Substitutions in a nanobody designed against a probable 2-phosphosulfolactate phosphatase

The starting design is a 119-residue nanobody (VHH) that sits against a probable 2-phosphosulfolactate phosphatase using all three CDR loops and part of its framework. All structures and outcomes here are computed, with each verdict coming from a prediction of the complex and none from an experiment.

Target sequence: MAPRIHMLTFLEGARAAVGAAVVIDVFRAFSLVPWALMRGARCVVPVRTEAEALDFRRRFPDVLLAGEREGKPLAGFDFGNSPTAIRGADLSGRVLIHRTSAGTQGLLAAIEAGAEPVLAGSFLTAGATVRYMNSLGVRDICLIAMGWNARDEALEDTLCADYLRARLSGEKPDFRAMRSRILDDPTGRRFFDPALPWFPEEDFDACIDLDLLDAAIIAVRDENYGIRLEAAQ

Starting nanobody sequence: QVQLVESGGGLVQAGGSLRLSCAASGITISTFTMGWYRQAPGKERELVAGISSKGGITYYADSVKGRFTISRDNAKNTVYLQMNSLKPEDTAVYYCAAKSGTAGISYYWGQGTQVTVSS

Predicted structure:
């Protein structure tokens, strides 16, 4: 029996999540997480606020902080929200605390709404996400496009949600066409604007690639960090 | 010392053409996103055109699309803006800008070149 697929958006959509949920943030929060795990991070810990991230650093001095507000790196953080910066780093054995304006807010909101499991979604893990969801036997799947600041449509998140919905329904979506649309949209053009240094052009390809990591990214409870994101086979 | 030096500006009649050049020194532009901005008197600086580090991706402000063409010659460390079918509204100081295409937050501006389009 095929599951019912709910297409939800923004923070309000995350707060309404039921069943299993995929919280989608392609530029850049949940494209960063697969790269961090591939660079050796033990896990990525989503938080809501800058203050929470700094408190984790105080309690656990060896953690790394990644975060942004409106795309800009947060003061005192080790990284912004650039997968390119993460790709160039060695995170072996480190925990990465992650605060973003949309993705981490939506992921934690879906957990609070009672969705179980909750996954972090992007194109980079799309195939593994579909495989993981199909293995669950659940009746309800929510695909939640977080958008810009968790309240405004972002084409890349909408298309990633459509990609996942199509795959879960046995269809063969056209990723190359989706990539072209994202590139031509204002959301993709930020990476090619010389006045926006926190959107390096390499981040576009670091985010808009298919199935880079063959693992779903799941949220699990952690005694020390509350919630951690990790790879699931 | 990084420098971006624009040239090719000047006075031109409406309907005419100009080609701007931006010569870079102190950086090798092959790993930089390059672009052109402009600022008219009393207005904010606006993005005109951008081009990826390898040249395969370009974009243009709607107001110049179809009339302006950005290009780059990485071997000469230079970026160009071909401006055709110029209008009085294109009158501005044109600035070259460079942004690291990688994880660095390095970016640079040129001093600007005046373009004046008369009726």
């Amino acid at each position: 029996m095929a599951p019912r697929i709910h297409m939800l958006t923004f923070l309000e959509g995350a707060r309404a999540a039921v069943g299993a949920a995929v919280v989608i943030d392609v530029f850049r929060a949940f494209s960063l997480v697969p790269w961090a795990l591939m660079r050796g991070a033990r896990c990525v810990v989503p938080v809501r606020t800058e203050a929470e991230a700094l408190d984790f650093r105080r309690r656990f001095p060896d953690v790394l902080l990644a975060g942004e507000r409106e795309g800009k790196p947060l003061a005192g953080f080790d990284f912004g929200n650039s997968p390119t910066a993460i790709r160039g780093a060695d995170l072996s054995g480190r925990v990465l605390i992650h605060r973003t304006s949309a993705g981490t807010q939506g992921l934690l909101a879906a957990i609070e709404a009672g969705a179980e499991p909750v996954l972090a979604g992007s194109f980079l893990t799309a195939g593994a996400t579909v495989r993981y969801m199909n293995s669950l036997g659940v009746r309800d799947i929510c695909l939640i496009a977080m958008g810009w600041n968790a309240r405004d449509e972002a084409l890349e998140d909408t298309l990633c949600a459509d990609y996942l919905r199509a795959r879960l329904s046995g269809e063969k979506p056209d990723f190359r066409a989706m990539r072209s649309r994202i590139l031509d949209d204002p959301t993709g053009r930020r990476f090619f604007d010389p006045a926006l240094p926190w959107f390096p052009e390499e981040d576009f390809d670091a985010c808009i690639d298919l199935d880079l990591l063959d693992a779903a990214i799941i949220a699990v409870r952690d005694e020390n960090y509350g919630i951690r994101l990790e790879a699931a086979q | 010392q990084v420098q971006l030096v624009e040239s090719g500006g000047g006075l031109v009649q409406a309907g005419g053409s100009l080609r701007l050049s931006c010569a870079a020194s102190g950086i090798t532009i092959s790993t930089f996103t390059m672009g052109w901005y402009r600022q008219a008197p009393g207005k904010e600086r606006e993005l005109v055109a951008g081009i990826s580090s390898k040249g395969g991706i370009t974009y243009y402000a709607d107001s110049v699309k179809g009339r302006f063409t950005i290009s780059r010659d990485n071997a000469k460390n230079t970026v160009y803006l071909q401006m055709n079918s110029l209008k009085p509204e294109d009158t501005a100081v044109y600035y070259c800008a460079a942004k690291s295409g990688t994880a660095g937050i390095s970016y640079y501006w040129g001093q600007g070149t005046q373009v004046t389009v008369s009726s």

Numbering runs sequentially along each chain and follows no antibody scheme. Nanobody Thr33, Ser52, Ile57 and Tyr59 gather around target Phe192, while nanobody Thr33 and Ser53 hydrogen-bond to target Glu201. The target loop between these two helical residues, Asp193 to Pro200, meets CDR3 and framework residues Tyr37 and Trp109. Each mutant is built from and compared with the best design so far, called the template.

T33Q, in CDR1, is predicted to destabilize the complex severely. Thr33 both rests against target Phe192 and hydrogen-bonds to Glu201. Glutamine may be too long to do both, but the mutant has no reliable placement from which to tell.

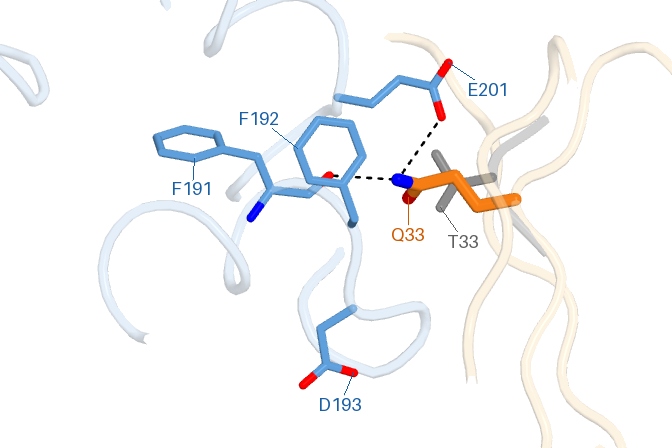
T33Q with target Phe191, Phe192, Asp193 and Glu201, showing the old side chain in gray, the new one in orange and target residues in blue. Here and below, any dashes link polar atoms that lie close in one sampled model; only those that persist from model to model count as bonds in the text.

S53G, in CDR2, makes the nanobody far less likely to bind, by the model. Ser53 holds target Glu201 through both backbone and hydroxyl. Glycine removes the hydroxyl and may loosen the loop, which could explain why no dependable complex emerges.

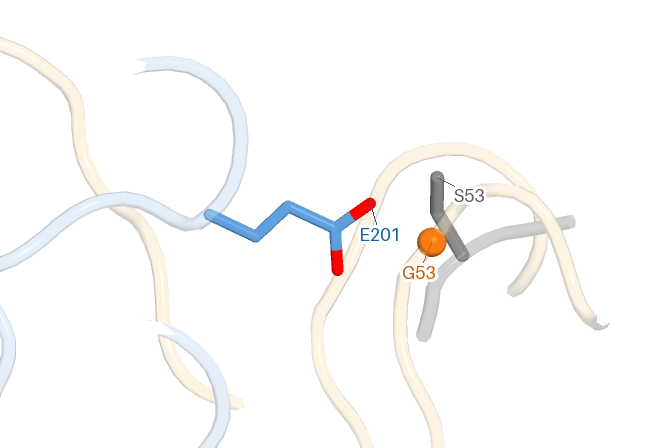
S53G laid onto the template's pose, with target Glu201.

With K99L, in CDR3, the predicted complex is greatly destabilized and its geometry becomes uncertain. Lys99 hydrogen-bonds to the target backbone at Phe191, Asp193, Leu196 and Phe199. Its ammonium group probably ties together a cluster of carbonyl oxygens, to which a leucine side chain can donate nothing.

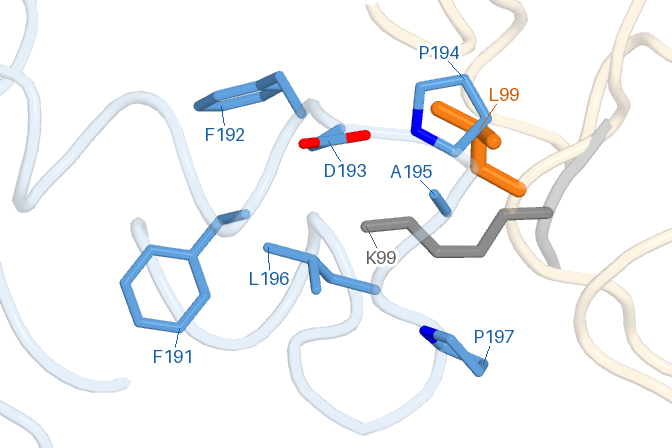
K99L laid onto the template's pose, with target Phe191 through Pro197.

The CDR2 mutant S52Y is also much less likely to bind, by the model, which cannot place it with confidence. Ser52 lies directly against target Phe192, where the neighboring nanobody residues probably leave no room for another ring.

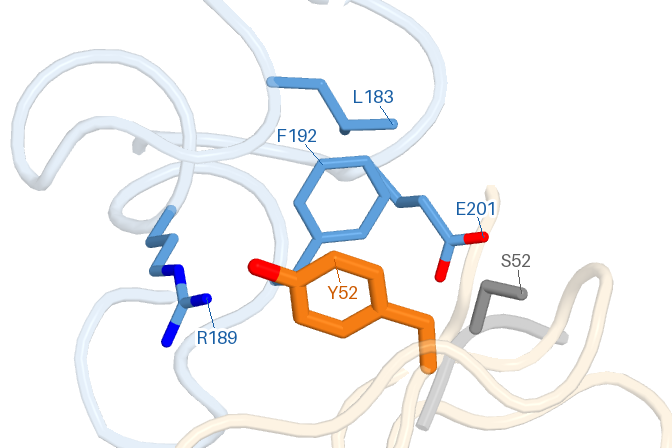
S52Y with target Leu183, Arg189, Phe192 and Glu201.

T31D, in CDR1, is predicted to destabilize the complex, though less drastically. Thr31 has no consistent partner on the target and the mutant's position is uncertain, so the contacts do not explain the loss.

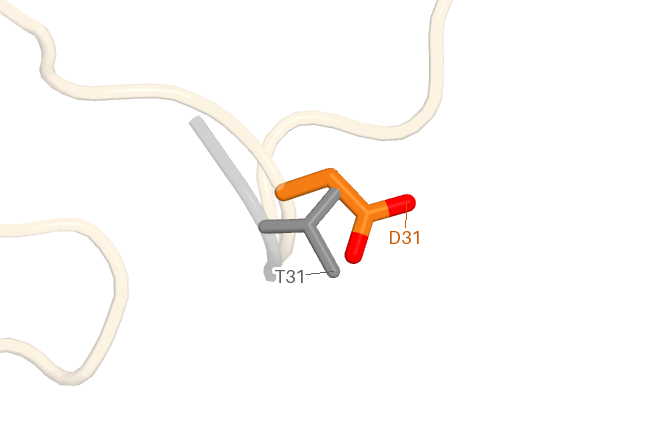
T31D, with no target residue near enough to draw.

For A103V, in CDR3, the prediction is a large destabilization. The methyl group of Ala103 sits against target Thr84 and Ala85, on a helix. With valine no convincing arrangement is found, suggesting that a branched side chain fits poorly there.

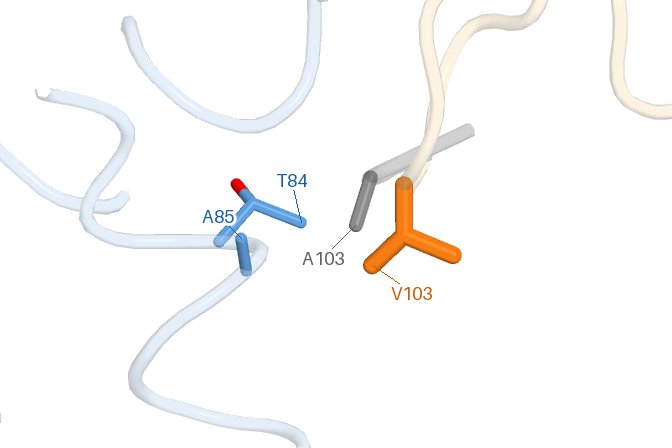
A103V with target Thr84 and Ala85.

I57D, in CDR2, sharply lowers the modelled likelihood of binding and leaves the docking unresolved. Ile57 covers target Leu183 and Phe192. An aspartate would presumably pay heavily to shed its water against this hydrophobic patch.

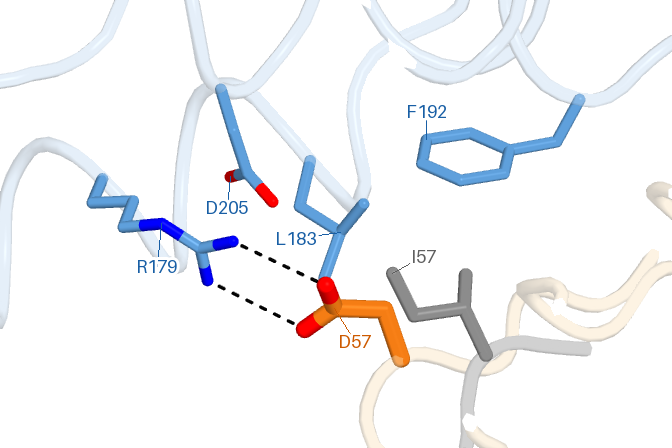
I57D with target Arg179, Leu183, Phe192 and Asp205.

Nearby, Y59E is predicted to destabilize the complex strongly, again without a trustworthy structure. Tyr59 lies against target Arg189 and Phe192. Although glutamate could in principle pair with the arginine, the broad aromatic surface appears to matter more than a complementary charge.

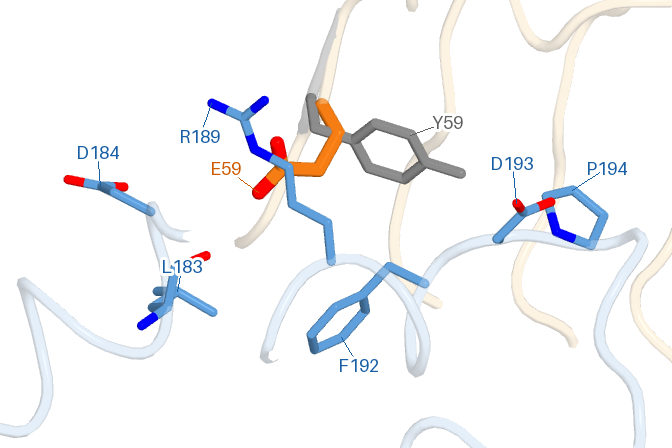
Y59E laid onto the template's pose, with target residues including Leu183, Arg189 and Phe192.

G101A, in CDR3, is predicted to stabilize the complex, and this mutant becomes the template. Gly101 makes a backbone-to-backbone hydrogen bond with target Glu202. Alanine keeps it, adds one to target Glu201 and also packs against that residue, although nanobody Lys99 loses its packing with target Pro197. The methyl group may fill a small space while restricting the loop to a suitable shape.

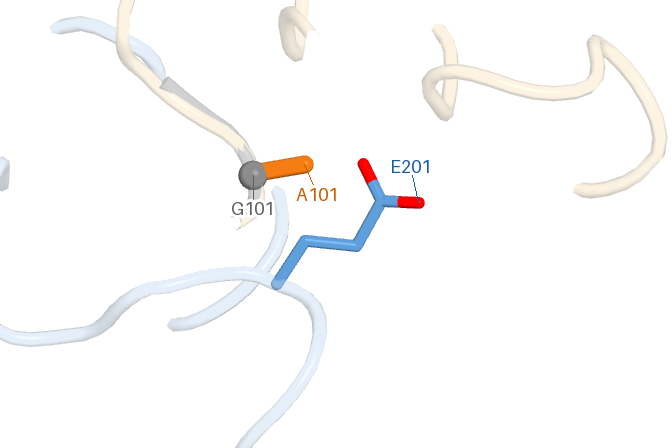
G101A with target Glu201.

M34S, in CDR1, makes binding more likely, by the model, and is carried forward. Methionine and serine alike only graze target Pro194, so direct contact does not account for the gain. Nanobody Tyr59 acquires a hydrogen bond to the backbone of target Leu183, which may reflect a small adjustment in how the loops sit.

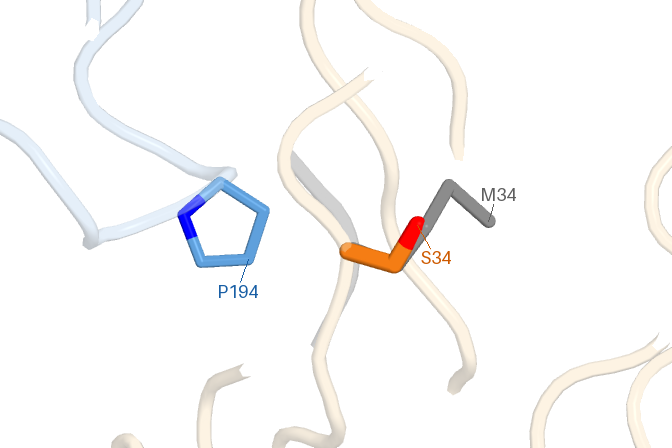
M34S with target Pro194.

The combination S34I+Y59T+A103S is predicted to destabilize the complex greatly, and the template stays as it is. Ile34, like serine, hardly reaches target Pro194. Thr59 loses the tyrosine's hold on target Leu183 and only brushes Arg189 and Phe192. Ser103 leaves target Thr84 and Ala85 for faint contact with Pro197 and Pro200. A hydrogen bond gained between nanobody Tyr37 and the backbone of target Ala195 does not compensate. The lost packing at positions 59 and 103 is a plausible cause, in line with the earlier mutants there, but no single substitution can be blamed.

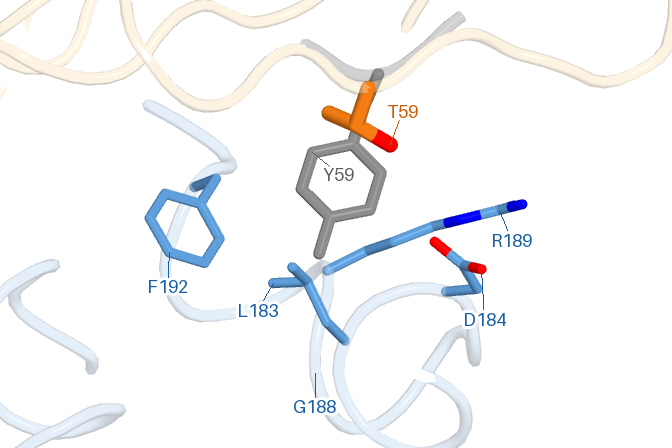
Y59T with target Leu183, Asp184, Gly188, Arg189 and Phe192.

Y107Q, in CDR3, stabilizes the predicted complex and joins the template. Tyr107 simply leans on target Pro197. Glutamine retains that contact, packs against target Ala195 and hydrogen-bonds to the backbone of Pro194 and Ala195. Its flexible amide seems better suited than a ring to the available carbonyls of this proline-rich loop.

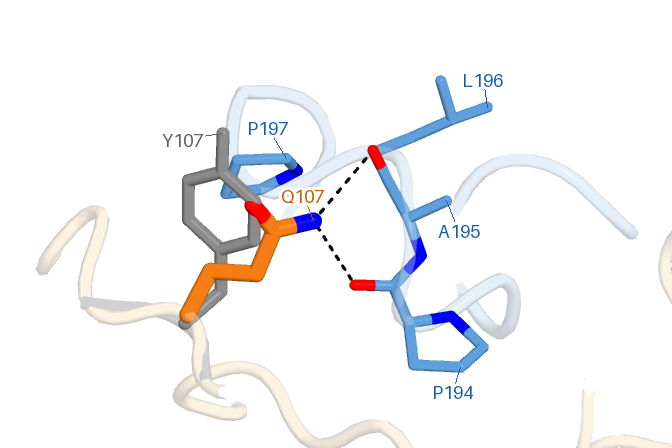
Y107Q with target Pro194, Ala195, Leu196 and Pro197.

T58K, in CDR2, leaves predicted stability essentially unchanged and is not kept. Although both its neighbors touch the target, position 58 makes no lasting contact as either threonine or lysine, which probably explains the tolerance.

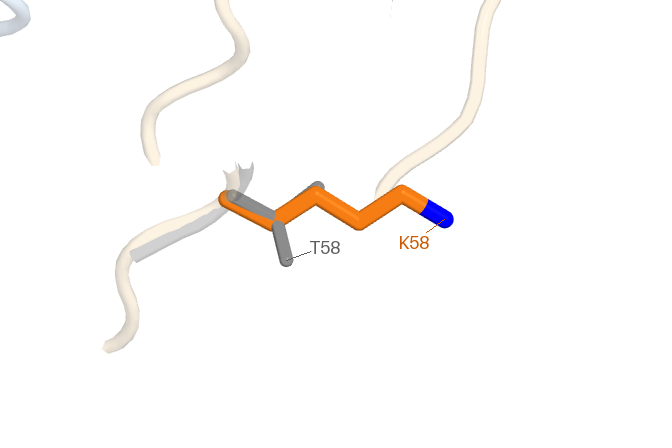
T58K, with no target residue near enough to draw.

By the model, the A101L mutant is far less likely to bind. Leucine packs against target Glu201 and Glu202 but loses alanine's backbone hydrogen bonds to both. Nanobody Lys99, Thr102 and Ala103 also lose packing that they have in the current template, with target Pro197, Glu202 and Thr84 respectively. There appears to be room for a methyl group, whereas a bulkier side chain pries CDR3 away.

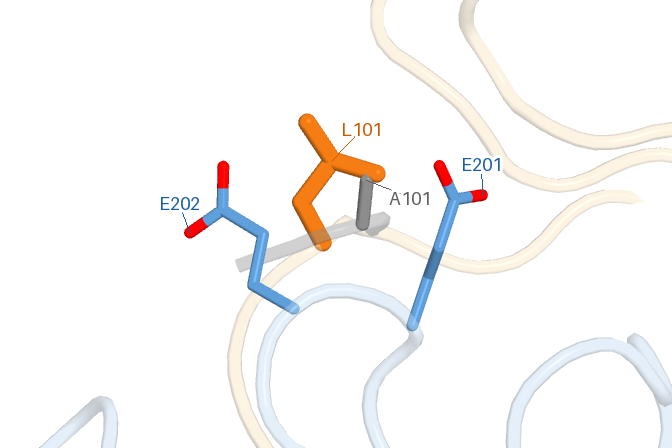
A101L with target Glu201 and Glu202.

T102S+G104D+I105Y, all in CDR3, is predicted to stabilize the complex and becomes the template. Where Ile105 touches target Pro197, tyrosine reaches Pro73, Trp198 and Pro200. Ser102 trades threonine's packing against target Glu202 for glancing contacts, and Asp104 has no steady partner, where glycine skims target Pro197. Nanobody Tyr37 and Lys99 lose packing with target Pro194 and Pro197 respectively. Aromatic rings pack well against proline and tryptophan, so Tyr105 may contribute, but the gain can be assigned only to the three substitutions together.

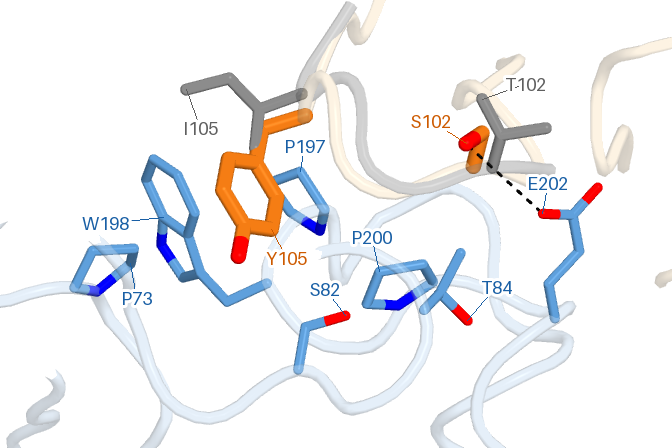
I105Y and T102S with target residues including Pro73, Thr84, Trp198, Pro200 and Glu202.

The best design overall is M34S+G101A+T102S+G104D+I105Y+Y107Q. Its interface is predicted with confidence, and by the model it is far more likely to bind than the starting nanobody.

Final nanobody sequence: QVQLVESGGGLVQAGGSLRLSCAASGITISTFTSGWYRQAPGKERELVAGISSKGGITYYADSVKGRFTISRDNAKNTVYLQMNSLKPEDTAVYYCAAKSASADYSQYWGQGTQVTVSS

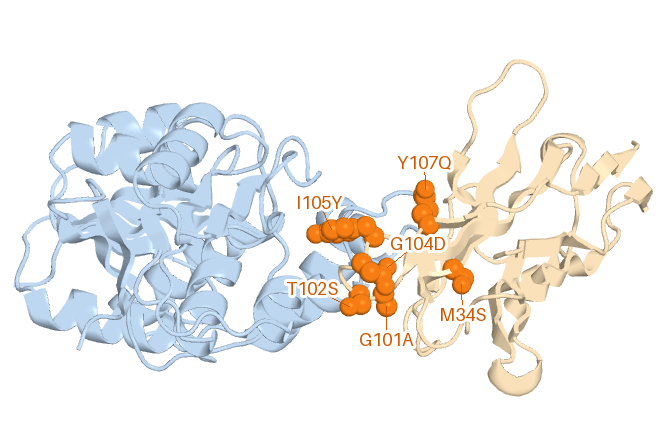
The whole final complex, with the target in pale blue, the nanobody in pale orange and the side chains that differ from the start as orange spheres.

Against this target, the predictions favor a binder that encloses Phe192 and supplies hydrogen bonds to the stretch running from there to Glu202. Around target Phe192 and Leu183, that means compact Thr33 and Ser52, hydrophobic Ile57 and aromatic Tyr59. The backbone of the target loop calls for donors, Lys99 and Gln107, alongside the untested contacts of nanobody Tyr37, Ala97 and Trp109. Target Glu201 and Glu202 are best met by the hydroxyls of Thr33 and Ser53 and the backbone of Ala101, while nanobody Ala103 suits the helix at target Thr84 and Ala85. Serine is favored at position 34, probably for indirect reasons, as is Tyr105 near target Trp198 when accompanied by Ser102 and Asp104.

The predictions argue against larger side chains at nanobody positions 33, 52 and 103, a bulky one at 101, and removal of the hydroxyl at 53 or the amine at 99. They also disfavor acidic residues at 57 and 59 and, less strongly, aspartate at 31.